The target was an SH3 domain-containing protein from Streptomyces.

Target sequence: MLSAKIRRSAAWGGVVATLTGAWVLGGAGTANAAGFHTANVQVNVRTGPSTSHRIIQVLPARSVVNIVCQTEGERVTGTYGTSAIWDKLSNNGFVSDTNVNTGSDGYIPGSPRCSGSPS

Starting nanobody, numbered sequentially rather than by an antibody scheme: QVQLVESGGGLVQPGGSLRLSCAASGFTLSNASVGWYRQAPGKQRELVARFLSNGIKIYADSVKGRFTISGDNAKNTVYLQMNSLKPEDTAVYYCNADVGPGRTKGGEYLYWGQGTQVTVSS

Folding the sequences together gives this model.
């Protein structure tokens, strides 16, 4: 609260407006199918939840990603703060949650934790 | 209050092994994420391995299969077993503990040891 890091809320108010046709805006039991925007910087997609995992893709600023699960990893600093949360994407790559505008300071409500160890 | 003391570094030939130790005080090992970083001359510090607070272990791609991180709660100590060592593993190895919540303002919950030198040379 004293050092406010203002987060844009992309997962909230805009969710219905960003959905088209086949997507379902779910309740507590289902993940939202709409993606999240990444920060206004290039974002590395890695093989695991640390900066010492190989980069497999570099996303342009403000890319849209789908998060399948979230996991603890290396604490790093990015656009939206300092966090040990990493987001596993639908392509099985990992991005630091500090560069994804999820609207949440912690884990995304309703998003599962990743099971098992990242390989 | 948190203290981390590394030991076990030294000179070893390529293909050899070393075990690093990080003795922790001021927190309980099972309540923290504890890991090893390394920094070679002229290079950026990089994460080598981390024992996450939920019990999951992660490894840098460059050391996977050769290095193993483990913990001993009775001794409040984390180990890095380094096998099949290569000259590119030469670096100062630092222990790091993260006792922070999900998001933090910066690195205020990160603690570092003073480092132990590992040299892999024939």
């Amino acid at each position: 609260m004293l050092s406010a890091k203002i987060r844009r809320s992309a997962a909230w108010g805009g969710v219905v407006a960003t959905l088209t046709g086949a997507w379902v805006l779910g309740g507590a039991g289902t993940a939202n199918a709409a993606g999240f925007h990444t920060a206004n910087v290039q974002v590395n997609v890695r093989t695991g939840p640390s900066t010492s995992h190989r980069i497999i893709q570099v996303l342009p600023a403000r890319s849209v990603v789908n998060i399948v699960c979230q996991t603890e990893g290396e604490r790093v600093t990015g656009t939206y703060g300092t966090s040990a949360i990493w987001d596993k994407l639908s392509n099985n790559g990992f991005v630091s949650d500090t560069n994804v505008n999820t609207g949440s300071d912690g884990y995304i409500p309703g998003s599962p934790r990743c099971s098992g160890s990242p390989s | 209050q948190v203290q981390l003391v590394e030991s076990g570094g030294g000179l070893v030939q390529p293909g050899g092994s070393l075990r690093l130790s990080c003795a922790a005080s001021g927190f309980t090992l099972s309540n923290a994420s504890v890991g090893w970083y390394r920094q070679a001359p002229g290079k950026q510090r990089e994460l080598v391995a981390r024992f996450l607070s939920n019990g999951i272990k992660i490894y840098a791609d460059s050391v996977k299969g050769r290095f193993t991180i483990s913990g001993d709660n009775a001794k409040n100590t984390v180990y890095l077993q380094m096998n099949s060592l290569k000259p590119e593993d030469t670096a100062v190895y630092y222990c790091n503990a993260d006792v922070g919540p999900g998001r933090t303002k910066g690195g205020e919950y990160l603690y570092w040891g003073q480092g132990t030198q590992v040299t892999v040379s024939s």

Nothing here was measured at the bench: the structures and the outcomes are all computational predictions.

The first candidate changed the binder's CDR3 with G to T at position 102, R to Y at position 103 and T to W at position 104. G102 had made backbone hydrogen bonds to target R75 and S83, R103 had formed salt bridges with target D97 and D105, and T104 had hydrogen-bonded to target R75 and T82. The result was a predicted loss, so the starting design remained the baseline. T102 found target A84, I85 and Y107, but Y103 merely rested against D105 and W104 only grazed its former partners. The new packing probably could not repay the lost charge pairs and hydrogen bonds.

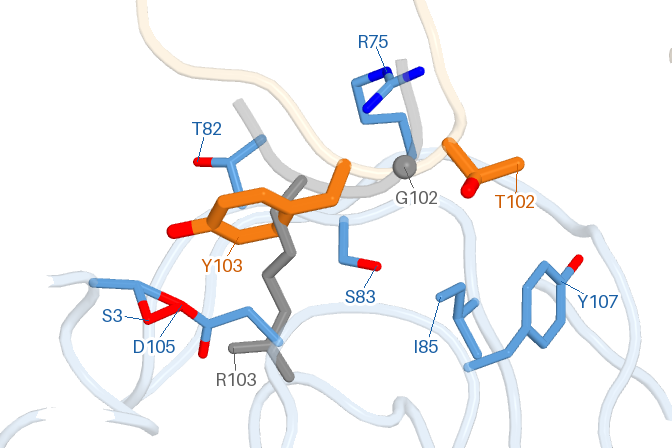
R to Y at position 103 and G to T at position 102, with old side chains in gray, new ones in orange and target residues, including R75, S83, I85 and D105, in blue. Throughout, dashed lines are the polar contacts of just the one model drawn; the text goes by what most predictions agree on, which may be fewer bonds.

Next came R to K at position 103 alone, replacing the arginine that lay against target S83 and paired with D97 and D105. This was predicted to destabilize the complex and was dropped. The model could not place the binder reliably. Lysine keeps the charge but offers fewer hydrogen-bond donors, which may have mattered with the loop as it then stood.

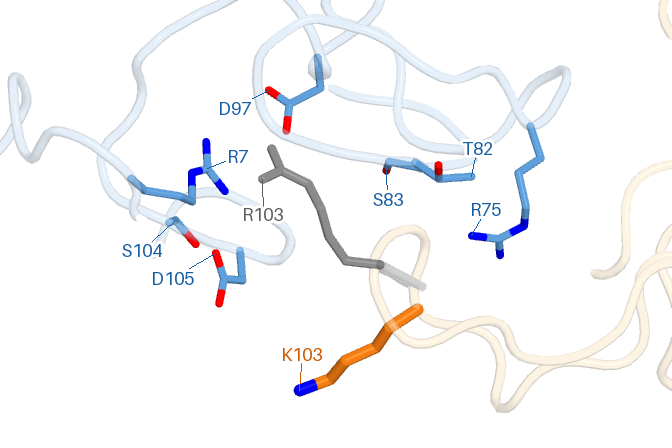
R to K at position 103, laid onto the earlier pose near target S83, D97 and D105.

In CDR2, the substitution L to G at position 52 removed a side chain that packed against target E72 and G73. A large predicted loss followed, with no dependable binding pose. A target glycine leaves its backbone exposed, and the leucine probably covered that surface in a way that a residue without a side chain could not.

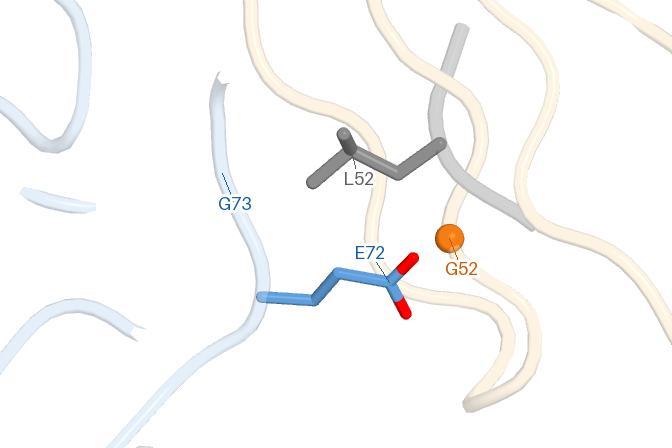
L to G at position 52, beside target E72 and G73.

The same contact with target E72 and G73 was probed by L to I at position 52. This too was expected to hurt badly, and the pose was again uncertain. Isoleucine matches leucine in size and hydrophobicity but branches closer to the backbone, so the site appeared to depend on shape.

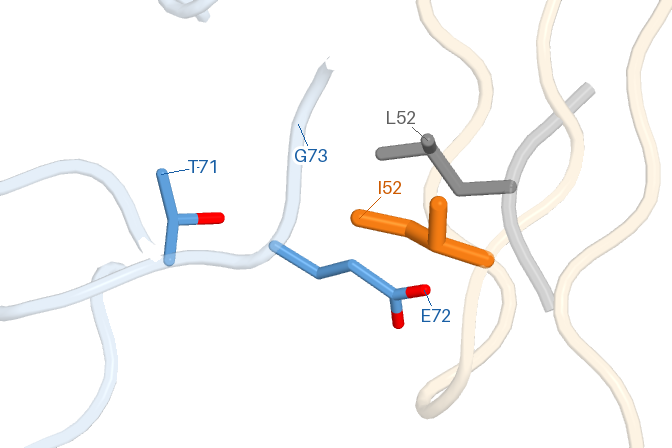
L to I at position 52, near target T71, E72 and G73.

One candidate combined L to V at position 52, S to T at position 53 and R to F at position 103. L52 and S53 had shared target E72, one by packing and the other by hydrogen bonding, while R103 had paired with the target aspartates. The trio was predicted to destabilize the complex severely and gave no trustworthy pose. Valine branches like isoleucine, and phenylalanine cannot form a salt bridge, but the blame could not be divided.

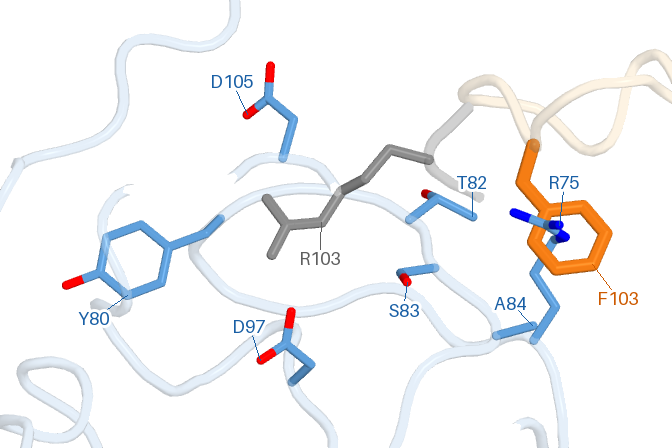
R to F at position 103, overlaid on the earlier pose near target S83, D97 and D105.

Another brought together R to T at position 50, Y to V at position 59 and G to S at position 102. Binder R50 had only brushed target G73 and E74, whereas Y59 had made a backbone hydrogen bond to target H53, and G102 had done so to R75 and S83. The predicted loss was large, and the binder's placement was unresolved. Glycine allows backbone angles that serine disfavors, which might have contributed.

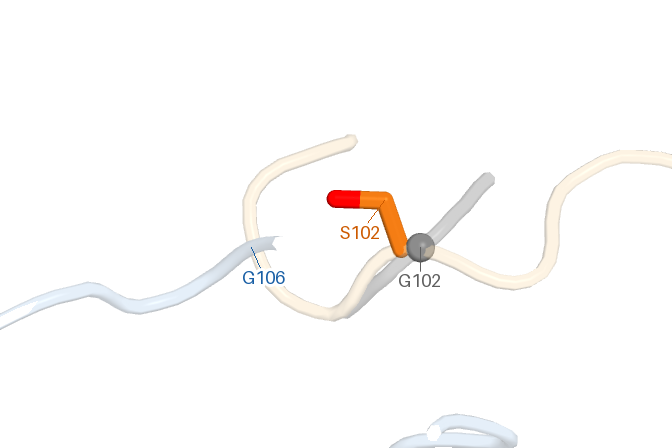
G to S at position 102, with the target's G106.

Within CDR3, the following candidate carried P to S at position 101, R to K at position 103 and G to T at position 106. P101 had made a backbone hydrogen bond to target R75, R103 had held the aspartates, and G106 had lightly touched target T82. The prediction was essentially unchanged, and the baseline was retained. S101 and G102 no longer bonded to R75, but K103 now did through its backbone, while T106 stayed marginal. The loop seemed to have found a comparable way of holding R75.

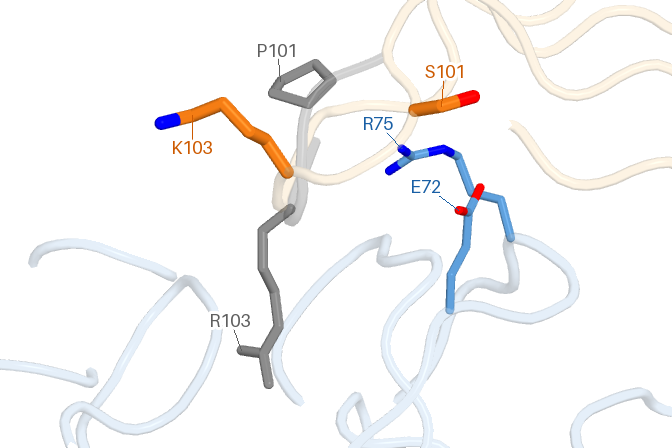
R to K at position 103 and P to S at position 101, with the old binder laid onto the new pose near target E72 and R75.

A to P at position 32, in CDR1, was then joined with L to G at position 52 and R to K at position 103. A32 had no steady target contact, L52 covered target E72 and G73, and R103 paired with D97 and D105. The set was expected to hurt greatly, and no clear pose emerged. Removing L52 had been enough to do that alone, so little could be learned about the proline.

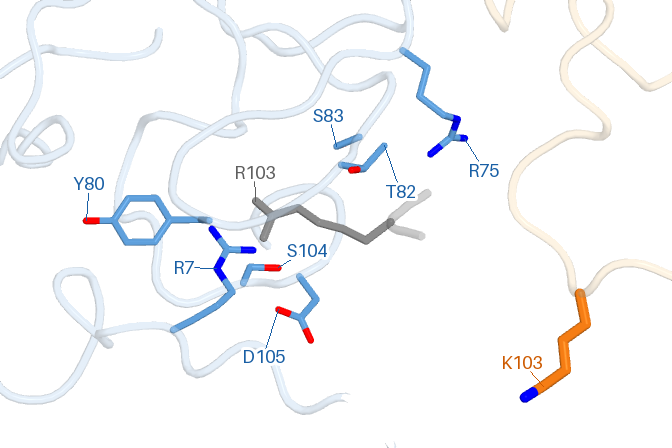
R to K at position 103, placed on the earlier pose near target Y80, S83 and D105.

The next substitutions were L to F at position 29, V to L at position 99 and T to S at position 104. Of the old residues, only T104 had steadily engaged the target, through hydrogen bonds to R75 and T82. Here the model predicted a large loss and settled on no pose. Serine keeps threonine's hydroxyl but lacks its methyl group; either that or the larger side chains elsewhere could have unsettled the loops.

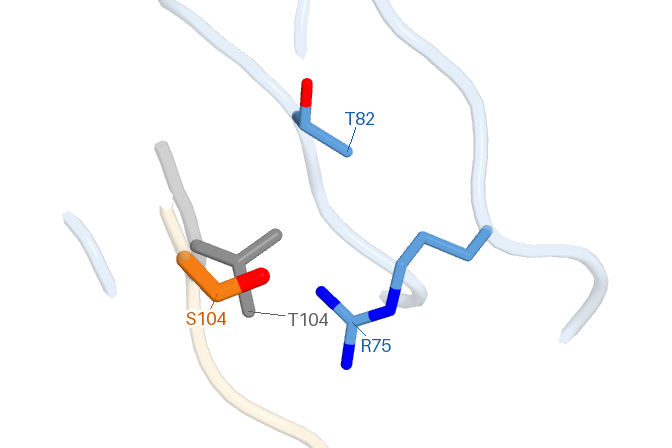
T to S at position 104, beside target R75 and T82.

G to P at position 106 altered a CDR3 residue that had made only glancing contact with target T82. It produced a large predicted gain and became the baseline. P106 itself only skimmed target T77 and T82, while binder T104 began packing against target R75 and binder L110 stopped doing so. Such modest changes did not explain the size of the gain. Replacing a very flexible glycine may have favored a loop shape that suited the target.

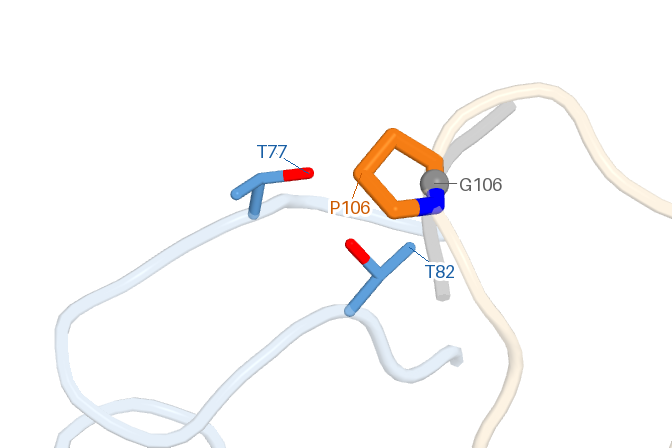
G to P at position 106, near target T77 and T82.

With P106 in place, S to N at position 53 replaced the serine that bonded to target E72 through both its backbone and its hydroxyl. The complex was predicted to be much less stable, and its arrangement could not be established. Asparagine can also donate hydrogen bonds, but its longer side chain probably did not fit the close spacing to the glutamate.

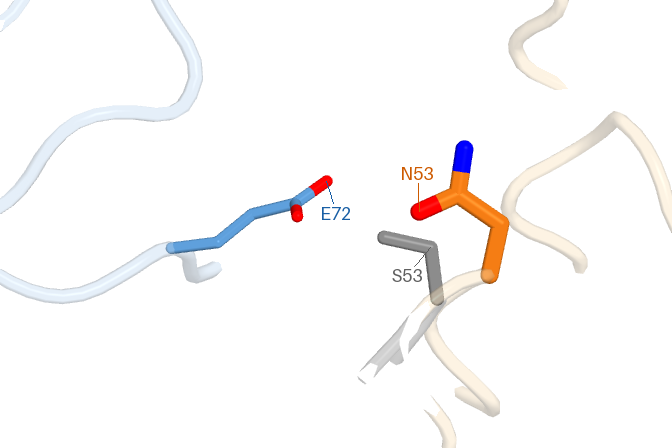
S to N at position 53, next to target E72.

A further candidate made Y to R at position 59, G to R at position 102 and R to L at position 103. In the new baseline, Y59 lay at the edge of target H53, G102 bonded to R75, S83 and A84, and R103 engaged Y80, D97 and D105. These substitutions were expected to hurt considerably. The pose shifted: R59 made a backbone bond to H53, R102 kept one to R75, and L103 packed against target E72, A84, I85 and Y107. Binder G100, P101 and T104 lost their bonds to R75, although binder K105 gained one. The added hydrophobic contact apparently did not compensate for the disrupted polar network.

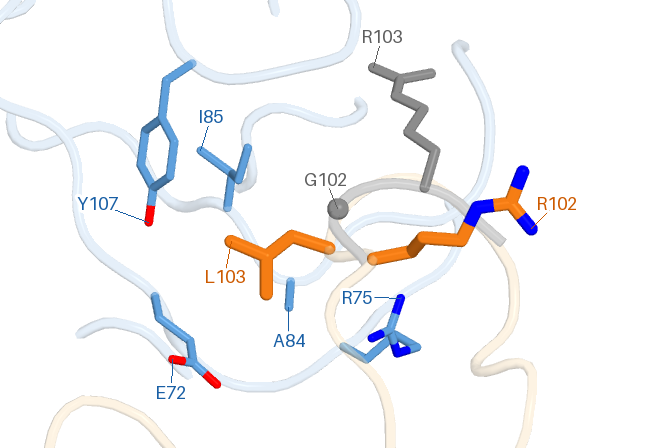
R to L at position 103 and G to R at position 102, with the old binder laid onto the new pose near target E72, R75, A84, I85 and Y107.

Y to G at position 109 removed a CDR3 side chain that had no lasting contact with the target. The outcome was a large predicted loss. G109 made no steady contact either, yet binder G102 lost its bond to target S83, and R103 lost its bond to the Y80 backbone. The tyrosine may have supported the loop from within the binder, showing how a residue can matter without touching the target.

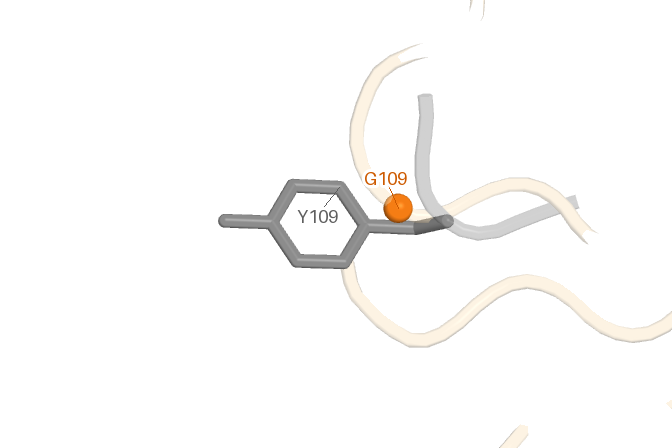
Y to G at position 109, with no target residue close enough to draw.

Then came R to H at position 50, I to E at position 56 and P to D at position 101. R50 had grazed target G73, I56 had packed against S117, and P101 had made a backbone bond to R75. Together they were predicted to destabilize the complex strongly, leaving the pose in doubt. An aspartate near R75 might look attractive, but this candidate also gave up a backbone-constraining proline and a hydrophobic contact, and the effects could not be separated.

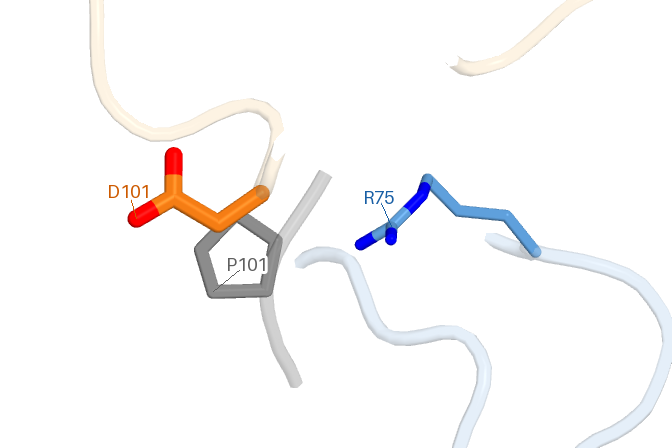
P to D at position 101, superimposed on the earlier pose near target R75.

P to I at position 106 exchanged the proline that lay loosely beside target T77 and T82. The predicted loss was substantial. I106 packed against T77, while in CDR2, I56 lost its contact with target S117. More local contact was evidently not enough, and a side chain branching next to the backbone may have suited this part of the loop poorly.

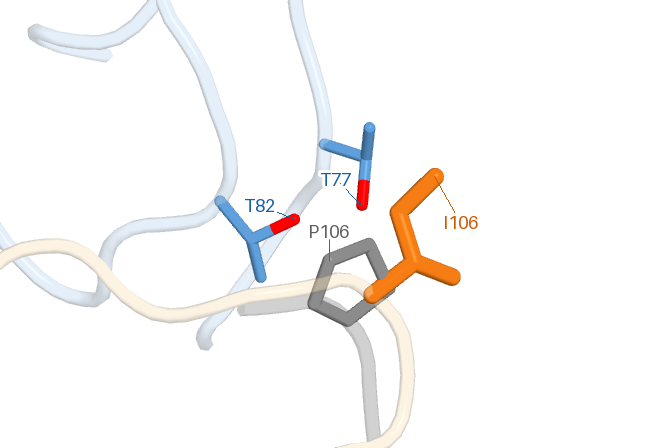
P to I at position 106, beside target T77 and T82.

Y to H at position 59 was tested with D to W at position 98 and G to Q at position 100. Y59 had scarcely met target H53, while D98 had formed a salt bridge with target R75 and G100 had bonded to it through the backbone. The combination was expected to hurt severely, and no reliable pose was found. Removing R75's charge partner while adding bulk around it was a plausible, though unisolated, cause.

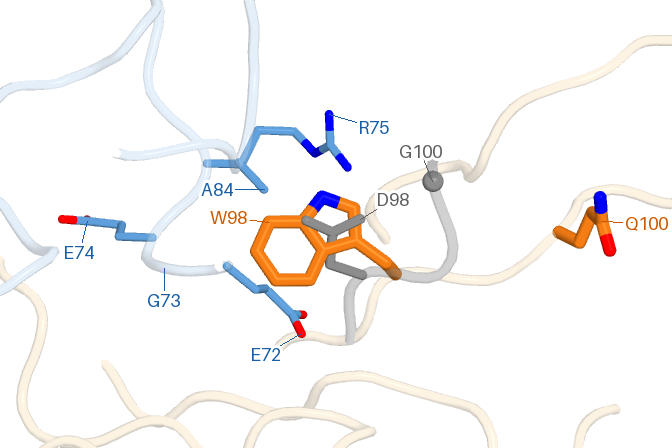
D to W at position 98 and G to Q at position 100, set onto the earlier pose near target E74, R75 and A84.

P to E at position 106 returned to the proline at the fringe of target T77 and T82. No appreciable change was predicted, and the baseline kept its proline. E106 touched the same threonines just as lightly. Since glutamate did about as well, proline's ring could not be the whole explanation for the earlier gain; leaving glycine behind without branching next to the backbone may have mattered more.

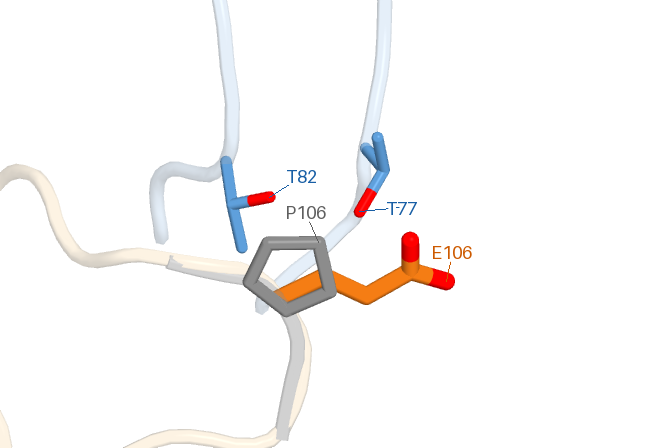
P to E at position 106, with the old binder laid onto the new pose near target T77 and T82.

Another candidate joined L to F at position 29 and A to P at position 32 with R to K at position 103. Neither CDR1 residue had steadily touched the target, while R103 had bonded to the target's Y80 backbone, formed a salt bridge with D97 and packed against D105. This was predicted to stabilize the complex, and it became the baseline. F29 and P32 stayed out of steady contact. K103 kept the Y80 bond and the D105 packing, with its salt bridge now going to D105. Lysine alone had been a predicted loss in the starting design, so P106 or the CDR1 changes may have helped accommodate it, but no single substitution could take the credit.

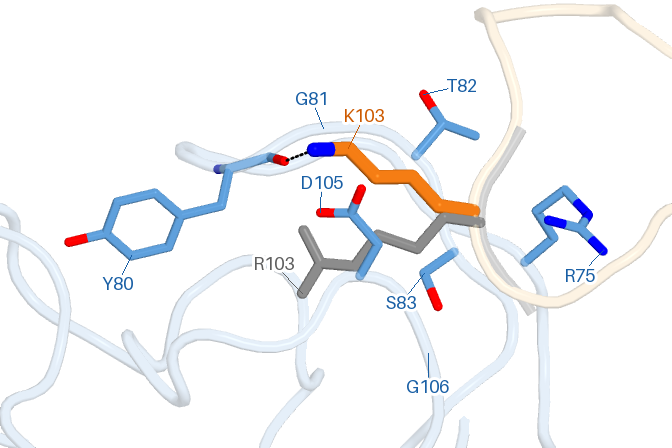
R to K at position 103, near target Y80, T82, S83 and D105.

That candidate was the best overall, with a confidently modelled interface and a large predicted gain over the start. It carried F29, P32, K103 and P106.

Final sequence: QVQLVESGGGLVQPGGSLRLSCAASGFTFSNPSVGWYRQAPGKQRELVARFLSNGIKIYADSVKGRFTISGDNAKNTVYLQMNSLKPEDTAVYYCNADVGPGKTKPGEYLYWGQGTQVTVSS

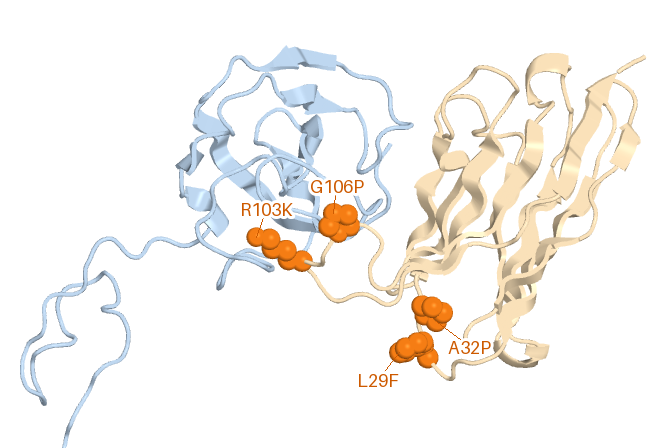
The final complex, with the target in pale blue, the binder in pale orange and the side chains that differ from the start as orange spheres.

The predictions favored a binder whose CDR3 surrounded target R75, with an acidic side chain at position 98, backbone hydrogen bonds from G100, P101 and G102, a threonine at position 104 that also bonded to T82, and packing from L110. Position 103 was best served by a positive side chain reaching the target's aspartates, with the choice of arginine or lysine depending on the rest of the binder. In CDR2, they favored leucine at position 52 over target E72 and G73, and a small serine at position 53 bonding to E72.

The remaining modelled contacts came from binder Y37 and L47 at target E74, from I56, I58 and K64 along target S117 to S119, and from Y59 and D61 at target S52 to R54, though none of these was varied alone. For apparent support of the loop, the predictions preferred proline or glutamate at position 106 and tyrosine at position 109. They argued against glycine or isoleucine at positions 52 and 106, asparagine at position 53 and glycine at position 109, and against combinations that traded the polar contacts around R75 and the aspartates for hydrophobic bulk.